The target was a TrkA-C domain-containing protein from Prevotellaceae, possibly a single domain of it.

Target sequence: MSSSWFIVLGEMSVLFICLYWYLQHNHERKFAVVIEHDSIEGLTLGKVEELISRRFVVREIRLADSSNCIVHPDDDTVLHHGDHLLIQARPHEIEPIIAFLGQRENTTK

Starting nanobody, numbered sequentially along the chain: QVQLQESGGGLVQPGGSLRLSCAASGTTISLNIMGWYRQAPGKERELVASINSHGVAVYAESVEGRFTISRDNVKNTLYLQMNSLKPEDTAMYYCRDFNTDSWGQGTQVTVSS

Folding the sequences together gives this model.
């Protein structure tokens, strides 16, 4: 009977590992991006959301002059070089979004 | 006056390949964000791929791994290489310059056996 318990525990461990990876894959994460590409300068948030073709939400924008933060920015908000965007997206979408817009905040120069 | 002229569409069998071209004049595409859209009959126009001025590309999930956006800065021409084509890729394909808000007239891609 003790060997039956080890088999059950092993199967449950695999199921928990698979569930954990599934949840991590699909759980939305918050991350920050600094706008560093000149072609983004002057575009509206709505246009940028359209051109990336991924599901994500911009939660906040910290303006490059650092004096103001826009919470829940609307689609008409104009983006500028040096703006910091707080974005919420699924894990597999994070790297494409960062690469297109600029640089992840904790790697800024 | 910005002009975008698409070409390279046609009829192709499933699993086949096509390369679309978008010749641009009146704009320098290497400085801009460029993209390809498509519109299937009875559906809304959707973005297929975009490329920024630094050569970084983003793709719709439905085409990732099969389509490649690129450009030739000397010829001022944008490309879309479409591989492993499926019937659901059948659509009119449009070129867009996001910074000038300019569109081409479209080129038809039909994937049918």

All structures and binding outcomes here are computational predictions, and none was measured in the lab.

The first mutant changed S to N at position 53 of the nanobody, in CDR2, where the serine hydrogen-bonded to the target's S39. The mutation was predicted to be neutral, so the starting design remained the template. Asparagine kept the hydrogen bond and also rested against S39, an extra contact that apparently added little.

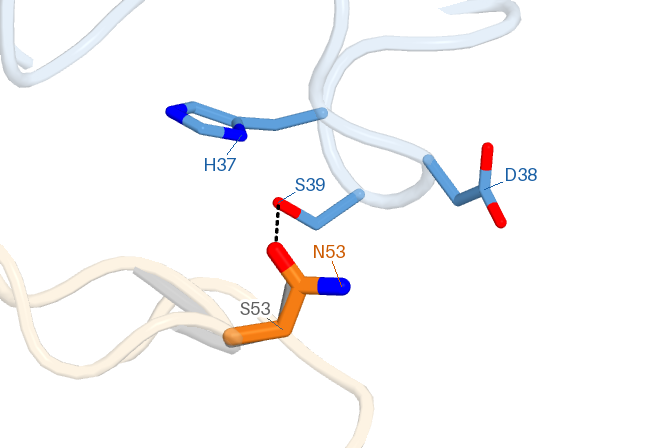
S to N at position 53 near H37, D38 and S39, with the old side chain in gray, the new one in orange and target residues in blue. Here and below, any dashes link polar atoms that lie close in one sampled model; the text goes by what most predictions agree on, which may be fewer bonds.

In CDR1, I33 lay against the target's S39, L51 and F100. With I to L at position 33, computed binding went down, and the mutation was dropped. The complex could not be modelled with confidence, so the new contacts were unknown. Leucine is just as large and nonpolar as isoleucine, which suggests that the branching pattern mattered.

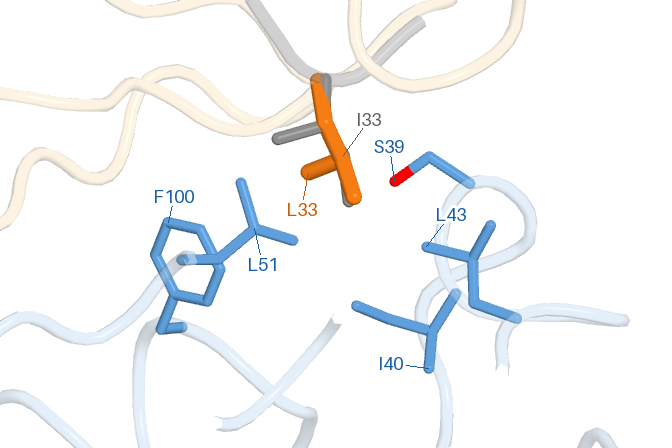
I to L at position 33, with the target's S39, L43, L51 and F100.

Next came S to T at position 53, again replacing the hydrogen-bond partner of the target's S39. Computed binding hardly moved, and the template kept its serine. Threonine only grazed S39, while the nanobody's Y37 gained contact with the target's E50. The hydrogen bond from position 53 seemed dispensable.

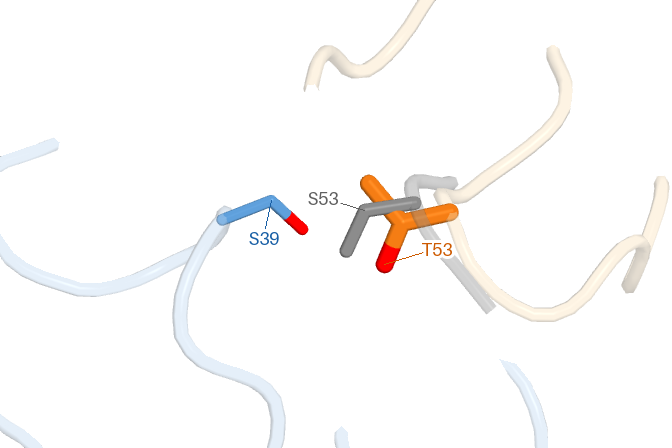
S to T at position 53, beside the target's S39.

F to I at position 98 replaced a CDR3 ring that leaned on the target's L51. This mutant was expected to be a stronger binder and became the template. Isoleucine reached L43 and K47 as well as L51, although the nanobody's D101 lost its salt bridge to K47. A compact, branched side chain probably fitted better than a flat ring among the leucines and the lysine's hydrocarbon stem.

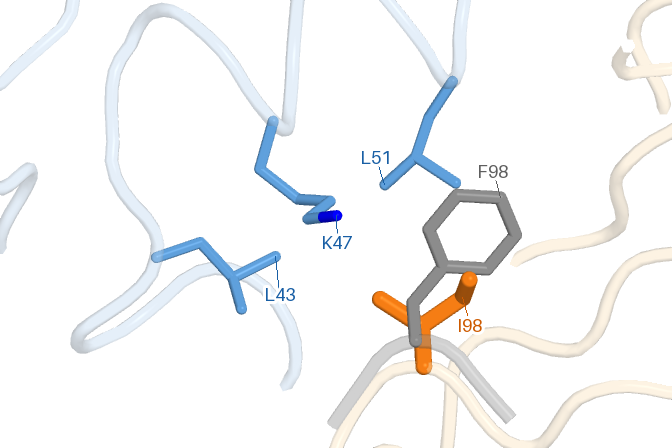
F to I at position 98, with the target's L43, K47 and L51.

Next door, the nanobody's N99 hydrogen-bonded to the backbone of the target's S39. N to S at position 99 was predicted to be deleterious and was not kept. Serine made no consistent contact with the target, and the nanobody's I98 lost touch with L43. The shorter side chain probably could not reach the backbone.

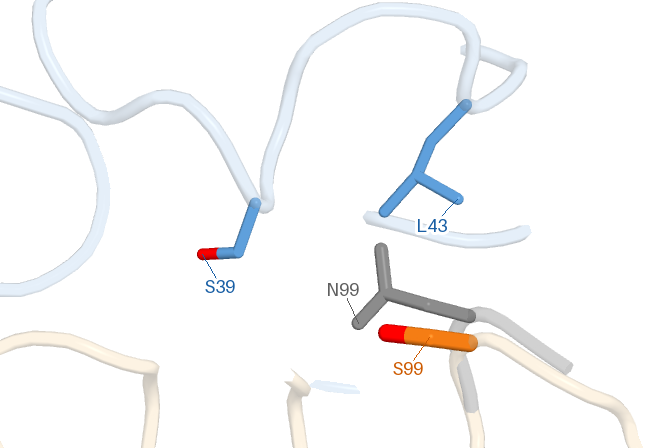
N to S at position 99, with the target's S39 and L43.

V to T at position 56 put a hydroxyl into CDR2, where valine sat against the target's A99 and F100. Computed binding stayed level, and valine remained. Threonine, which has nearly the same shape, preserved both contacts and added a hydrogen bond to the A99 backbone. That bond may only have repaid the cost of taking a hydroxyl out of water.

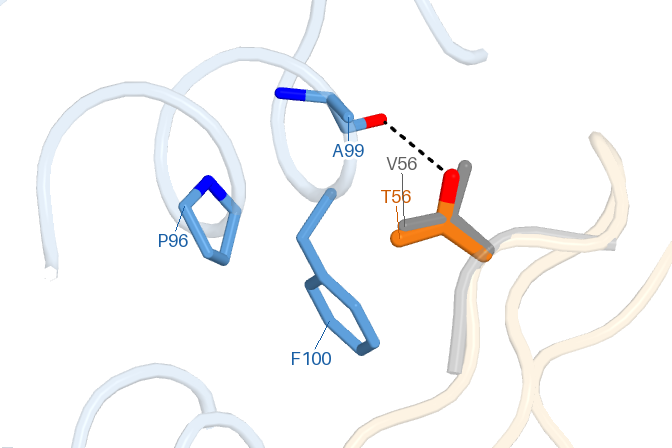
V to T at position 56, with the target's P96, A99 and F100.

V to L at position 56 offered the target's A99 and F100 a longer side chain. The mutant was expected to be a weaker binder and was set aside. Leucine touched the same residues, so the contacts alone did not explain the drop. Given the threonine result, the site may prefer a small side chain that branches next to the backbone.

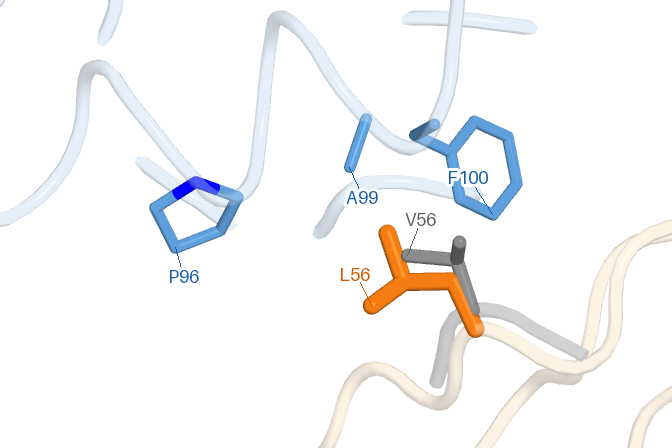
V to L at position 56, with the target's P96, A99 and F100.

I to T at position 33 placed a smaller, polar residue where isoleucine met the target's S39, L51 and F100. Computed binding went down, and isoleucine stayed. Threonine hydrogen-bonded to both the side chain and backbone of S39 and still touched L51, but lost F100. The nanobody's S53 and N99 gained contacts with S39, while its R96 lost a salt bridge to the target's E50. Together with the leucine result, this suggested that both isoleucine's shape and its nonpolar bulk counted.

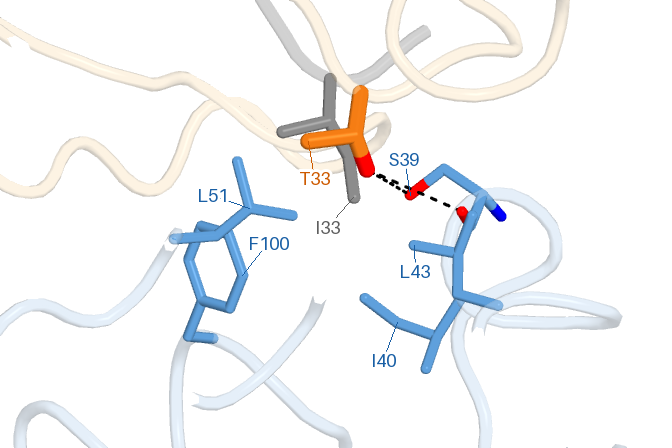
I to T at position 33, with the target's S39, L43, L51 and F100.

Also in CDR1, L31 only brushed the target's S39. L to H at position 31 was predicted to be neutral, leaving the template unchanged. Histidine stayed equally distant, so this position probably lay too far out for its chemistry to matter.

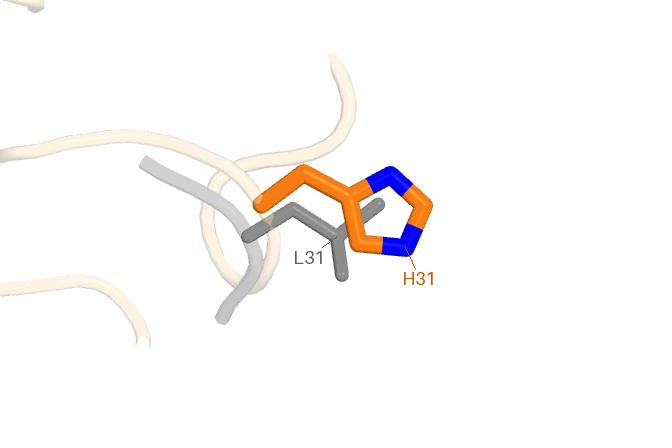
L to H at position 31, with no target residue close enough to be drawn.

N to H at position 52 altered a CDR2 residue that rested on the target's F100 and hydrogen-bonded to its backbone. Computed binding went down sharply, and the mutation was discarded. Histidine retained both interactions and even reached the target's H37, but the nanobody's Y59 lost its backbone hydrogen bond to the target's R54. The bulkier ring may have nudged CDR2 out of place.

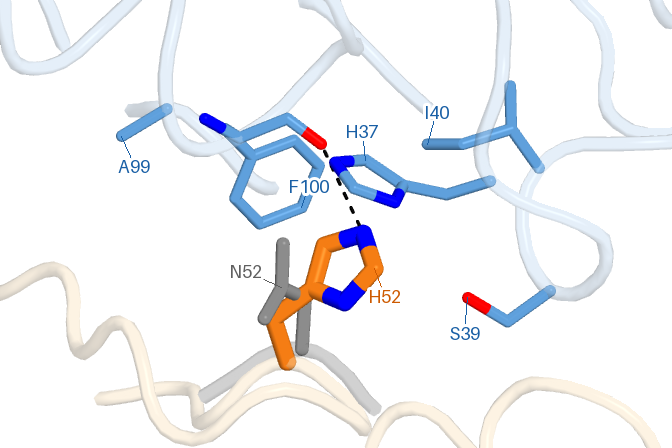
N to H at position 52, with the target's H37, S39, A99 and F100.

N to Q at position 99 lengthened the amide that bonded to the backbone of the target's S39. Computed binding was about the same, so asparagine stayed. Glutamine kept that bond, and the nanobody's S50 and E61 gained contacts with the target's F100 and R54, respectively. I98 again let go of L43, which made the missing hydrogen bond the likelier cause of serine's earlier drop.

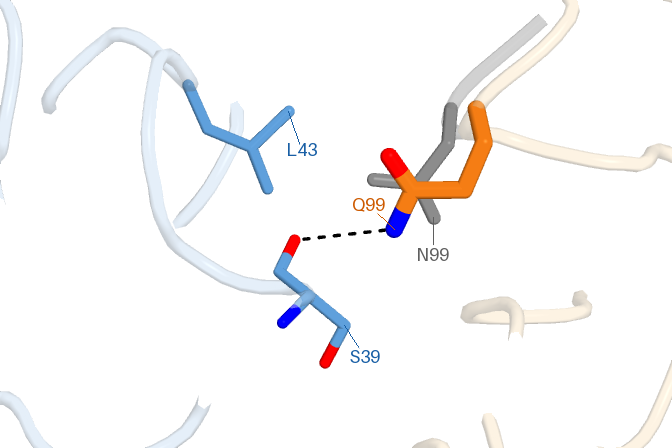
N to Q at position 99, with the target's S39 and L43.

The serine at position 50, in CDR2, hydrogen-bonded to the backbone of the target's L51. S to I at position 50 gave what was expected to be a weaker binder, and it went no further. Isoleucine touched L51 and F100 but could not form that bond. Other nanobody residues lost contacts too: I33 with L51, I98 with L43, and Y37 its hydrogen bond to E50. The added bulk probably pushed the surfaces apart.

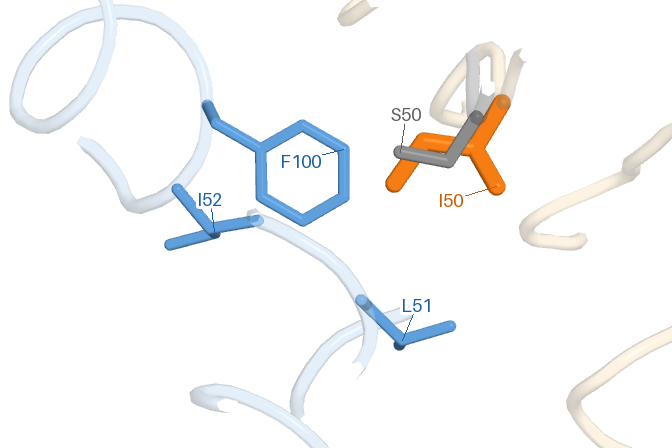
S to I at position 50, with the target's L51, I52 and F100.

Y to W at position 59 enlarged a CDR2 residue that held the target's R54 through a backbone hydrogen bond. The mutation was predicted to be neutral and was not adopted. Tryptophan made the same bond, which needs no particular side chain, and the larger ring found no new partner.

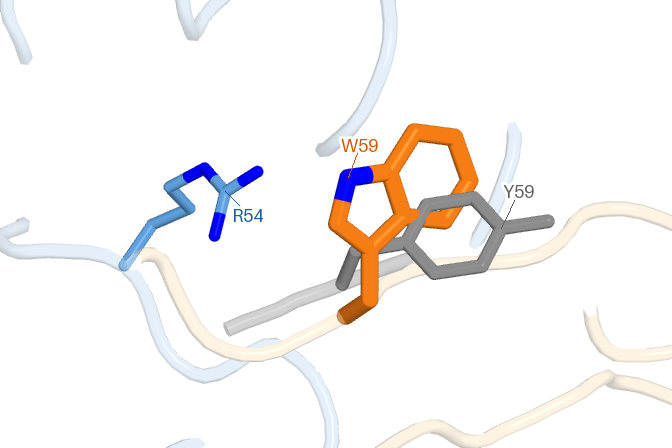
Y to W at position 59, beside the target's R54.

H54, in the nanobody's CDR2, lay against the target's H37. With H to F at position 54, computed binding went down, so histidine was retained. Phenylalanine also met H37, leaving no clear explanation in the contacts. A polar ring may simply suit this spot better.

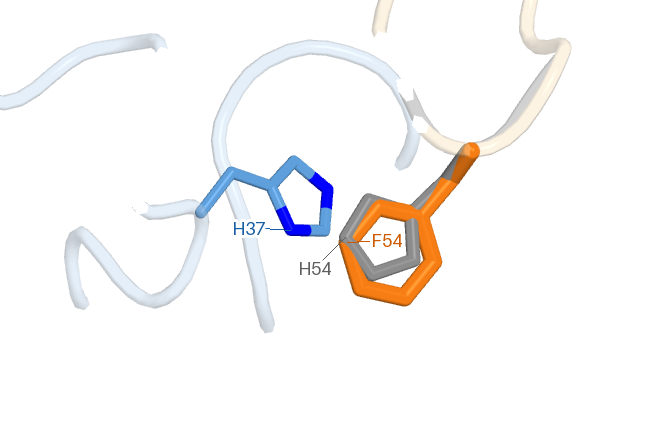
H to F at position 54, beside the target's H37.

Y to E at position 59 put a negative charge on the residue whose backbone bonded to the target's R54. This was predicted to be beneficial, and the mutant became the template. The backbone bond persisted, no new contact appeared, and the nanobody's R96 lost its salt bridge to the target's E50, so the contacts did not account for the gain. Longer-range attraction to R54, which neither tyrosine nor tryptophan could offer, was one possibility.

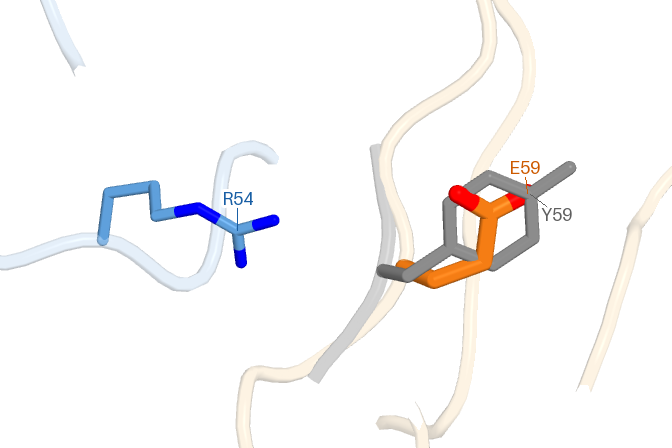
Y to E at position 59, beside the target's R54.

V to F at position 58 introduced a ring into CDR2, where valine touched the target's I52 and F100. Computed binding went up substantially, and the mutation was kept. Phenylalanine held on to both residues and extended to R54, P96 and I97, while the nanobody's N99 settled against the target's S39. The ring most likely filled a largely hydrophobic hollow that valine had only partly covered.

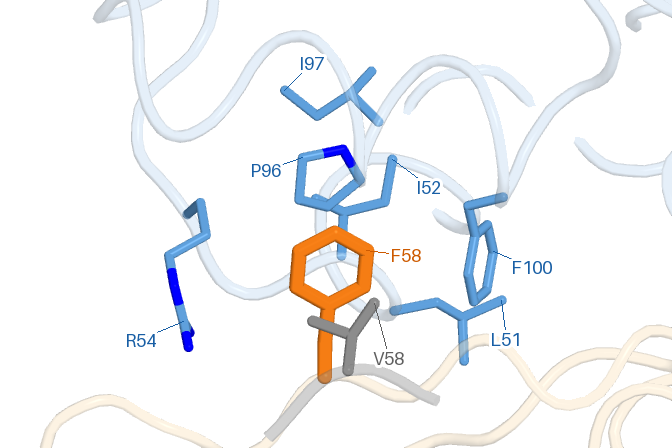
V to F at position 58, with the target's I52, R54, P96, I97 and F100.

That mutant was the best design overall, carrying F to I at position 98, Y to E at position 59 and V to F at position 58. Its interface was modelled confidently, and it was expected to be a much stronger binder than the starting nanobody.

Final sequence: QVQLQESGGGLVQPGGSLRLSCAASGTTISLNIMGWYRQAPGKERELVASINSHGVAFEAESVEGRFTISRDNVKNTLYLQMNSLKPEDTAMYYCRDINTDSWGQGTQVTVSS

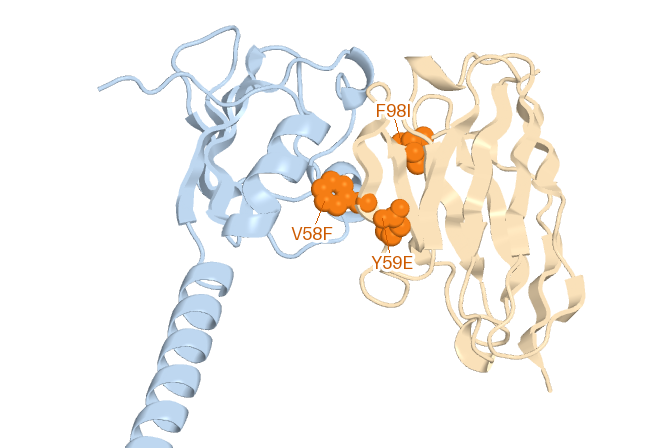
The final complex, with the target in pale blue, the nanobody in pale orange and the side chains that differ from the start as orange spheres.

Against this target, the predictions favored well-fitted nonpolar side chains on the helical surface around L51 and F100. On the nanobody, that meant an aromatic ring at position 58 reaching toward the target's P96 and I97, isoleucine at 98 against L43, K47 and L51, isoleucine at 33, and a small branched residue, valine or threonine, at 56.

They also favored polar residues of the right length to meet the target's backbone: serine at 50 for L51, asparagine at 52 for A99 and F100, and asparagine or glutamine at 99 for S39. Histidine was preferred at 54 and glutamate at 59. The framework's E64 and E61 formed salt bridges with the target's R54 and R90, though neither was tested by mutation. Positions 31 and 53 tolerated the substitutions tried.

The changes to avoid, by these predictions, were extra bulk at 50, 56 and especially 52, a side chain too short at 99, leucine or threonine at 33, and phenylalanine at 54. New hydrogen bonds alone did not raise computed binding, and the largest gain came from covering more of the target's hydrophobic surface.